The starting design is a 117-residue nanobody that finds no well-defined position on its target, a kinesin light chain from Triparma (possibly a single domain of it). Every structure and every effect on binding described here is computed, not measured.

Target sequence: MGYNELRSCKGKRGRVRNRLHVREAFGEENVVTLNTLNQLGCRLQENGELEESRKVKERCLAGQERVLGEDHKDTLATVMNLGAVYHELEDYEKALEYYERALKGYEKTLGRTHPSTLDTVMNIATVYMDGLKDFGKAE

Starting design: EVQLVESGGGLVQTGGSLRLSCTASGSIFDFAAMGWYRQVPGTQYELVAGITIFGGTKYEDSVKGRFTISRDNAKNTLYLQMNSLKPEDTGMYYCAGIRRGTLGFSWGQGTQVTVSS

Structure prediction before any mutation:
Amino acid sequence: MGYNELRSCKGKRGRVRNRLHVREAFGEENVVTLNTLNQLGCRLQENGELEESRKVKERCLAGQERVLGEDHKDTLATVMNLGAVYHELEDYEKALEYYERALKGYEKTLGRTHPSTLDTVMNIATVYMDGLKDFGKAE
Amino acid sequence: EVQLVESGGGLVQTGGSLRLSCTASGSIFDFAAMGWYRQVPGTQYELVAGITIFGGTKYEDSVKGRFTISRDNAKNTLYLQMNSLKPEDTGMYYCAGIRRGTLGFSWGQGTQVTVSS
Repeated sequence: MGYNELRSCKGKRGRVRNRLHVREAFGEENVVTLNTLNQLGCRLQENGELEESRKVKERCLAGQERVLGEDHKDTLATVMNLGAVYHELEDYEKALEYYERALKGYEKTLGRTHPSTLDTVMNIATVYMDGLKDFGKAE
Repeated sequence: EVQLVESGGGLVQTGGSLRLSCTASGSIFDFAAMGWYRQVPGTQYELVAGITIFGGTKYEDSVKGRFTISRDNAKNTLYLQMNSLKPEDTGMYYCAGIRRGTLGFSWGQGTQVTVSS
């Protein structure tokens, strides 16, 4: 029950217990399970386990899309968080894919000047600037 | 396939100025980000200045306040204005960019900048 309110990784509440991921293995999807997946994904990212964080967050996203819908605030926050994980993995193509999806959703639901929309634009710009820097290193 | 061509390099004395230009066979706005890179022989390439289609810029610490990157829509040209040049700025300067949608890089042939004492 302590998993009822999901936030971005920055606004988390309570601690995730690993036992709840067992229910997901049996195919059951509900708000409690989705909250647990989100918190687990955030914890994994904080620990530097980026690939496992990605896998958990993609499972979370799929469930959120079915249960909450593609434009729900929690769904879009997970899309943004996946963009950030892929960015940290230096997979700029996937990072842009997720960030651009989040941008479209935030523009539609919150408008072009909303802080979440503007943050997404800034994240996209940072991916491109990092791509420029990495190009110089590879040569 | 977009080609990039640099011009404006040359020999200049310490304290002088140069303006580098980079033209594209297509629109420079096909690029989500563009930059100027330099190489001193025997070293790695370094990003001297970058600009994104959203207007953000970034500069290497050693050129801040002396160099300015900009884009001119009317002339379809990326510029690097280099002021207060130092011998340490000597090198081959390249224009490069990341295309929107594909993340493909385009890279020019370079233009030499030589700053004499």

Residues are numbered sequentially along each chain, not by an antibody scheme. All mutations are in the binder, and each mutant is made from the running best, initially the starting design.

## F105V

Is F105V, in CDR3, expected to increase the binder's affinity for the target?

Prediction: No; little change is expected. An aromatic ring gives way to a small branched side chain, but neither version settles on the target. The starting design stays.

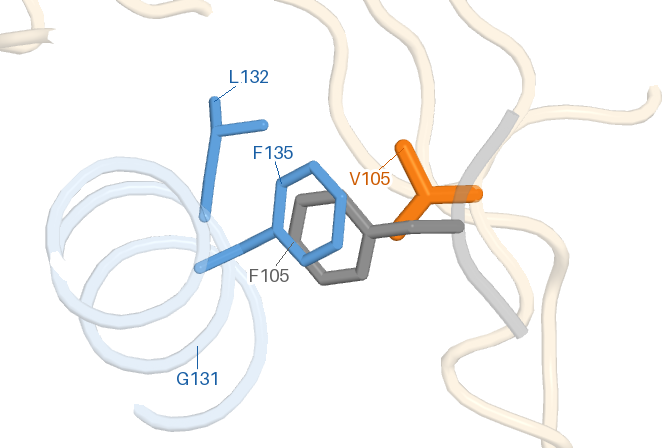
F105V, with the old side chain in gray, the new one in orange, and target residues G131, L132 and F135 in blue. In every panel, a dashed line is a polar contact in that particular model; the discussion ignores those that don't recur across predictions.

## I51F

What does I51F do to the modelled strength of the complex?

Prediction: It weakens it. This CDR2 side chain stays hydrophobic but grows bulkier. With the binder's placement uncertain before and after, no contact explains the loss.

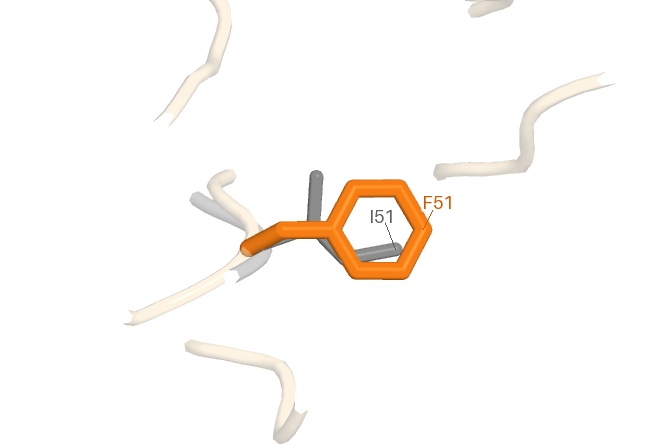
I51F, with the old binder laid onto the new pose and no target residue near enough to draw.

## L103S

Is L103S bad news for predicted binding?

Prediction: Yes, it's bad news. Serine removes a hydrophobic side chain from CDR3, possibly a useful packing surface, though neither structure is reliable enough to show that.

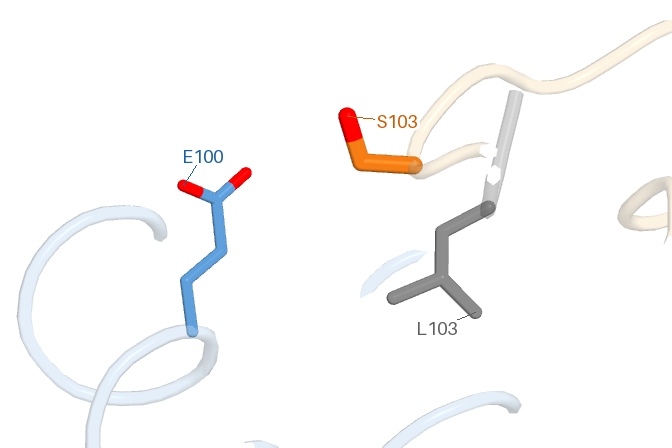
L103S near target E100, with the old binder laid onto the new pose.

## A33D/G50A/I51M/G56S

Does A33D/G50A/I51M/G56S show enhanced computed affinity over the running best?

Prediction: No, diminished. CDR1 gains a negative charge, while CDR2 loses two glycines and trades isoleucine for flexible methionine. The pose remains unresolved, and no single mutation can be blamed.

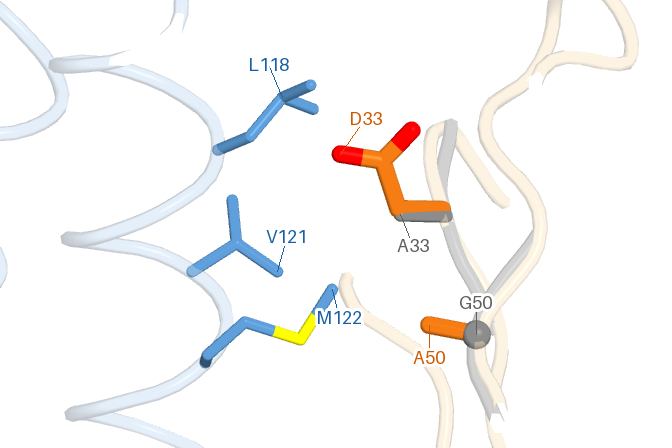
A33D and G50A near target L118, V121 and M122, with the old binder laid onto the new pose.

## A33L

How would you characterise the impact of A33L on the modelled bound state?

Prediction: The bound state is destabilised. Leucine adds hydrophobic bulk to CDR1 without giving the binder a definite footing.

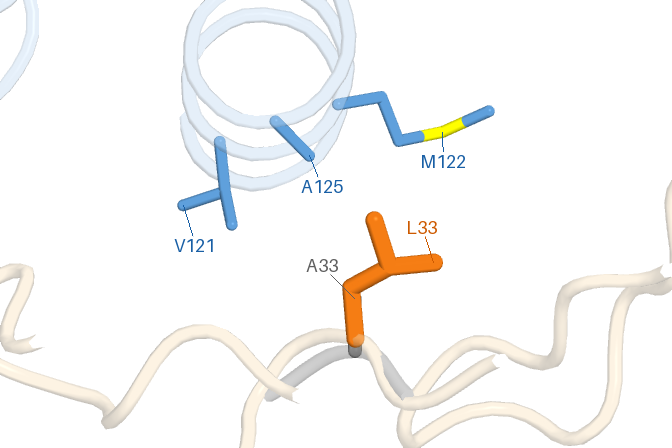
A33L near target V121, M122 and A125, with the old binder laid onto the new pose.

## I98V

Does I98V rate as positive, negative or null for predicted affinity?

Prediction: Null, most likely. This CDR3 side chain loses one carbon but stays branched and hydrophobic. Placement is still uncertain, and I98 is retained.

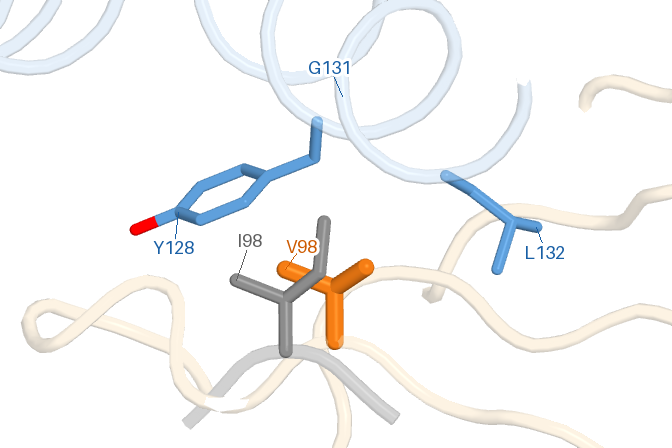
I98V with target Y128, G131 and L132.

## T52S

Is T52S expected to increase affinity?

Prediction: No; it should stay about the same. Serine keeps the hydroxyl at this CDR2 position and drops a methyl group. There are no dependable contacts to compare, and the mutation is left behind.

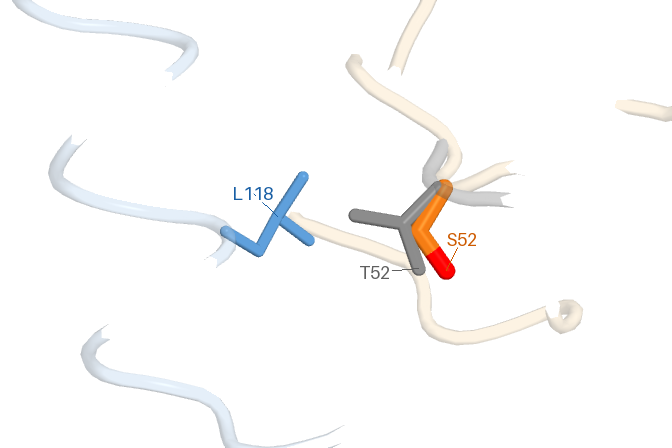
T52S near target L118, with the old binder laid onto the new pose.

## F105P

What does F105P do to the computed strength of the complex?

Prediction: Nothing notable. Proline removes the aromatic ring and constrains the CDR3 backbone. As with valine, the indifference may simply reflect a binder with no settled interface to disturb.

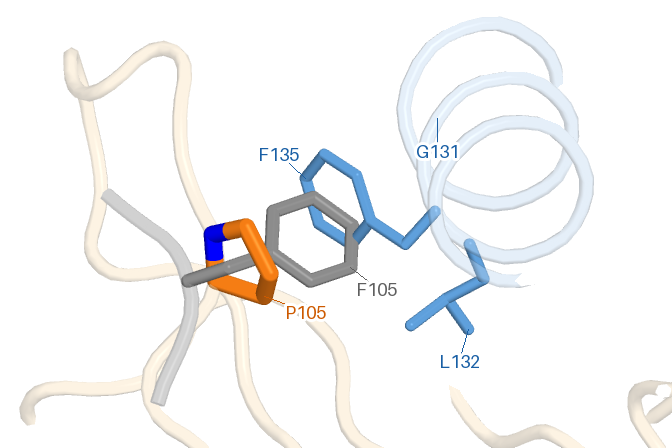
F105P with target G131, L132 and F135.

## G35L/G50D/I98L/F105W

May I ask whether G35L/G50D/I98L/F105W is bad news for modelled binding?

Prediction: Yes, it is. Glycines in CDR1 and CDR2 become a bulky and a charged residue, while CDR3 gets different branching and a larger ring. No clear pose emerges to reveal which change hurts.

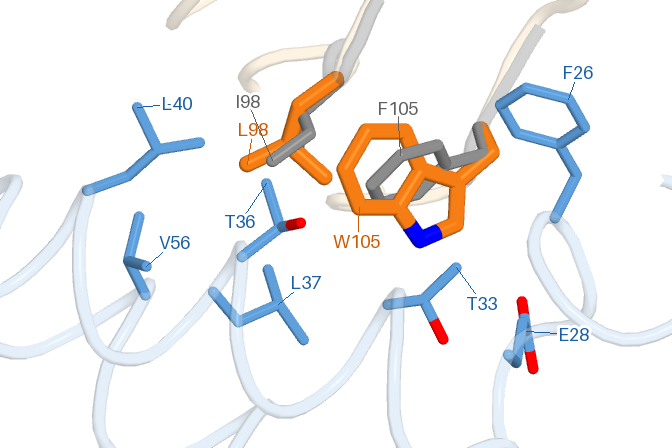
I98L and F105W near target residues including F26, T33 and L37, with the old binder laid onto the new pose.

## A32T/F54M/I98L/F105M

Does A32T/F54M/I98L/F105M show enhanced predicted affinity over the running best?

Prediction: No, diminished. Methionines replace rings in CDR2 and CDR3, CDR1 gains a hydroxyl, and position 98 changes shape. The binder still lacks a defined site, so the cause is open.

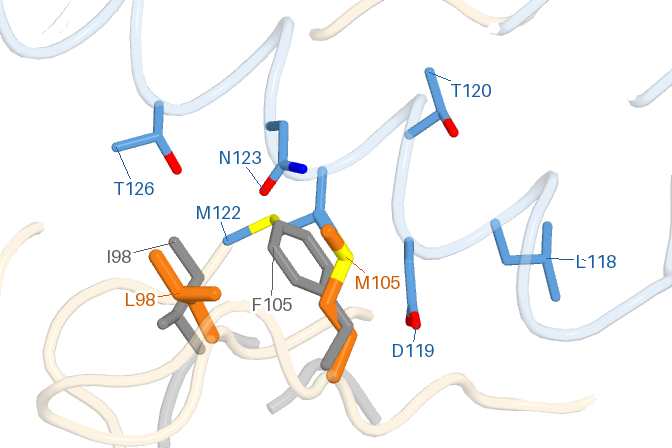
I98L and F105M near target residues including L118, M122 and T126, with the old binder laid onto the new pose.

## A33V

How does A33V affect the computed bound state?

Prediction: It destabilises it, again with no trustworthy contacts. Valine, leucine and, in combination, aspartate all fare worse than alanine, suggesting that this CDR1 position prefers a small residue. The starting design is still the running best.

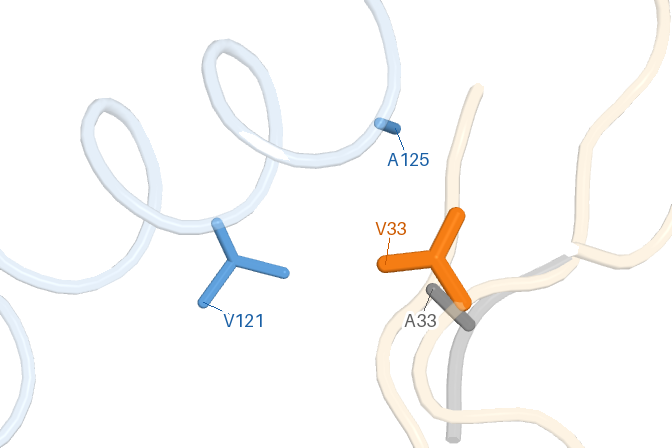
A33V near target V121 and A125, with the old binder laid onto the new pose.

## K58D

Is K58D positive, negative or null for expected affinity?

Prediction: Positive, most likely, and by a wide margin. With this CDR2 charge reversed, the previously unsettled binder takes a defined position on a helical surface near the end of the target sequence. D58 forms a salt bridge with target K133 and rests against target M129.

A plausible reading is that the original lysine repels K133, whereas aspartate attracts it and anchors the binder beside a hydrophobic patch. K58D is carried forward.

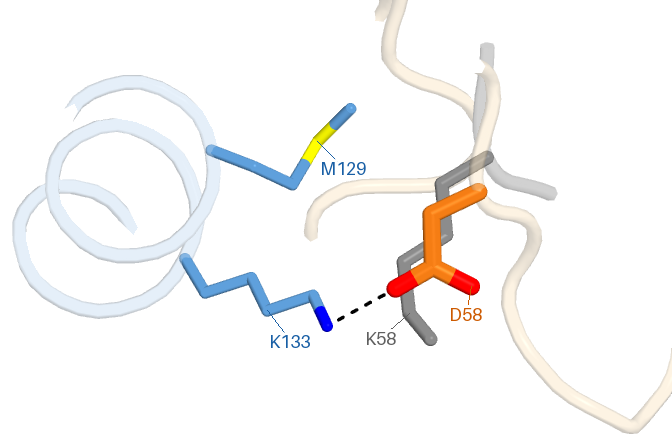
K58D with target M129 and K133.

## R100A

Is R100A expected to increase the binder's affinity?

Prediction: Yes, an increase is expected. Arginine and alanine both only graze target Y128 from this CDR3 position, so the direct contact explains little. Elsewhere, binder framework residue Y37 gains hydrogen bonds to the backbone of target K133 and G136, and binder T52 meets target M129, while binder W107 loses its packing against target F135.

Removing a long, charged side chain may let the whole binder seat more comfortably. R100A joins K58D in the running best.

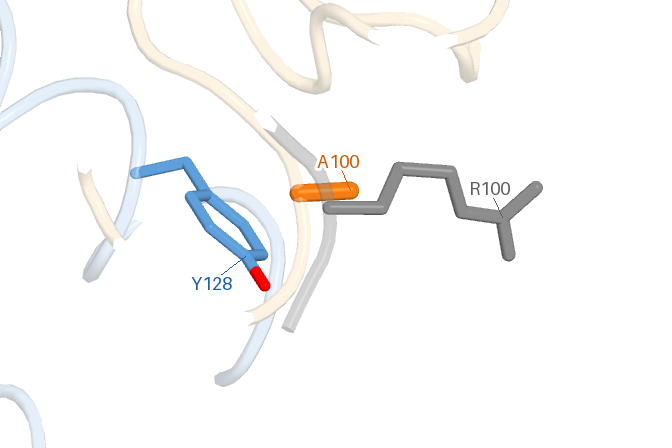
R100A with target Y128.

## F105V with K58D/R100A

What does F105V now do to the predicted strength of the complex?

Prediction: It weakens it. The F105 ring lies against target L132, F135 and G136, whereas valine reaches only F135. Binder Y37 also loses its hydrogen bonds to the backbone of target K133 and G136.

The shorter side chain seems to cover this hydrophobic patch too poorly. A mutation that is neutral in the starting design becomes costly once there is an interface to disrupt, and F105 stays.

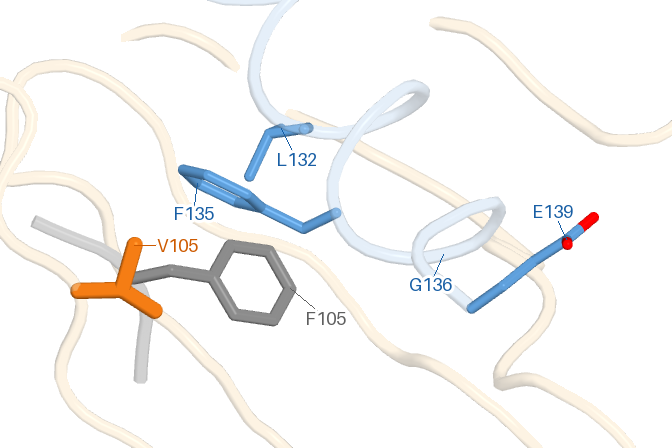
F105V with target L132, F135, G136 and E139.

## I51F/F54Y/A100L/F105L

Is I51F/F54Y/A100L/F105L bad news for computed binding?

Prediction: Yes, very bad news, and the binder loses its defined position. In the running best, F54 sits against target V121 and A125, and F105 covers target L132, F135 and G136. Binder I51 and A100 merely brush target M129 and Y128, respectively.

The mutant enlarges both marginal residues, adds a hydroxyl to a ring in nonpolar surroundings, and removes the other ring. Any of these could contribute, and none is kept.

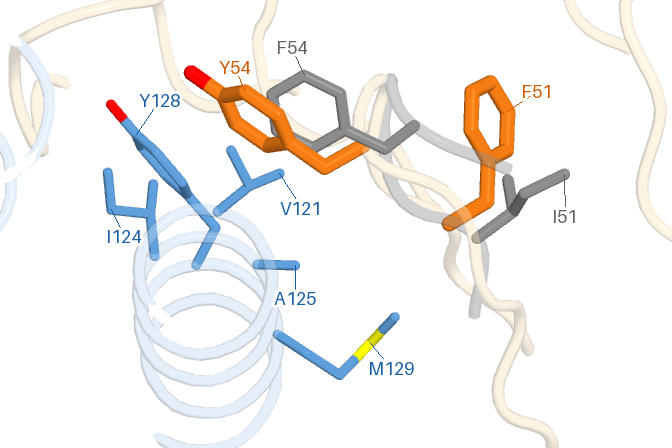
I51F and F54Y with target V121, I124, A125, Y128 and M129.

## G35H/T52I/F54A/A100E

Does G35H/T52I/F54A/A100E show enhanced modelled affinity over the running best?

Prediction: No, greatly diminished, with no reliable pose remaining. F54A removes the ring that meets target V121 and A125, and T52I enlarges a residue already against target A125 and M129. G35H adds bulk where glycine skims target L132, and A100E puts a charge near target Y128.

Lost packing and crowding are both plausible causes, but they cannot be separated. The running best is unchanged.

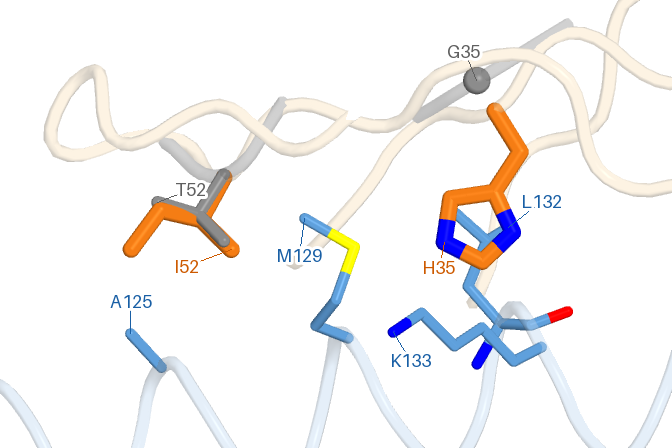
G35H and T52I with target A125, M129, L132 and K133, the mutant laid onto the earlier design's pose.

## T52A/G56I/R99N/F105V

How would you characterise the impact of T52A/G56I/R99N/F105V on the predicted bound state?

Prediction: The bound state is stabilised. In CDR2, G56 only brushes target M129, but I56 packs against target M122 and A125. Position 52 keeps target A125 and gives up M129 as it shrinks. In CDR3, N99 grazes target Y128 just as arginine does. V105 loses the ring's contact with target G136 but this time holds both L132 and F135.

Nearby, binder I53 gains packing with target I124 and A125, and binder Y45 with target G136. Binder F54 leaves target A125, and hydrogen bonds are lost between binder Y37 and the target K133 backbone, and between the binder G101 backbone and target Y128.

Broader hydrophobic coverage by CDR2 may outweigh these losses, and retaining L132 may make valine tolerable, but no mutation can be credited alone. All four are carried forward.

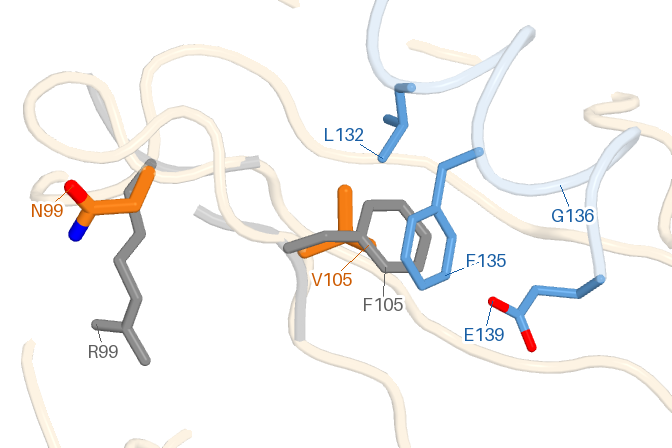
R99N and F105V with target L132, F135, G136 and E139.

## M34L/I51W/N99Y/L103G

Would you rate M34L/I51W/N99Y/L103G positive, negative or null for computed affinity?

Prediction: Negative, most likely. L103 nestles among target Y92, E93, L96 and Y128, while glycine makes no lasting contact. The other positions stay peripheral: 34 near target L132, 99 near Y128, and 51 near M129 and now L132 too.

Binder A33 gains packing with target L132, as does F54 with target I124, and binder G101 regains its hydrogen bond to target Y128. However, binder I53, A100 and V105 lose packing with target I124, Y128 and L132, respectively. Removing the leucine is the likeliest cause, though it is not isolated here. The mutant is set aside.

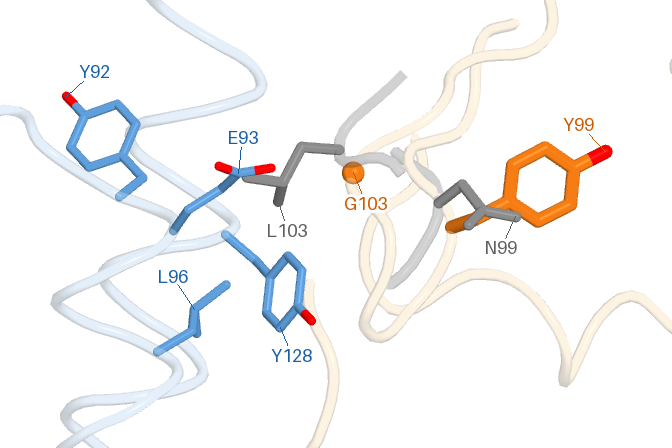
N99Y and L103G with target Y92, E93, L96 and Y128.

## What the target wants

The overall best is T52A/G56I/K58D/R99N/R100A/F105V. It is predicted to bind far better than the starting design, with moderate confidence in its interface.

Final design: EVQLVESGGGLVQTGGSLRLSCTASGSIFDFAAMGWYRQVPGTQYELVAGIAIFGITDYEDSVKGRFTISRDNAKNTLYLQMNSLKPEDTGMYYCAGINAGTLGVSWGQGTQVTVSS

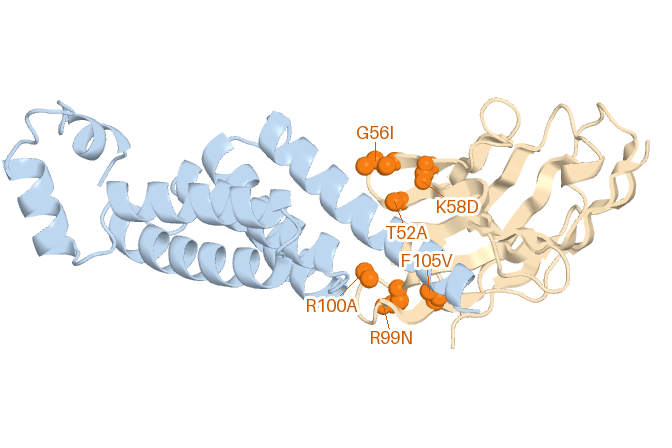
The whole final complex, with the target pale blue, the binder pale orange, and side chains that differ from the start as orange spheres.

The predictions favor a largely hydrophobic binder face with an acidic residue at position 58, paired with target K133. That charge reversal is the largest gain traceable to one mutation.

In CDR2, a small A52 and the larger nonpolar I53, F54 and I56 cover target V121, M122, I124 and A125. Binder A32, A33, I98, A100 and L103 surround target Y128, with L103 also reaching target Y92, E93 and L96. Position 105 suits a hydrophobic side chain that meets both target L132 and F135, which valine manages only alongside other mutations. The framework contributes too: binder Y37 and Y45 hydrogen-bond to the target backbone at L132 and G136, while binder Q44, L47 and W107 add packing.

The predictions argue against lysine at 58, arginine at 100, larger residues at 33, aromatic bulk at 51 and shrinking L103. Replacing F54 also looks risky, although that evidence comes only from combined mutations.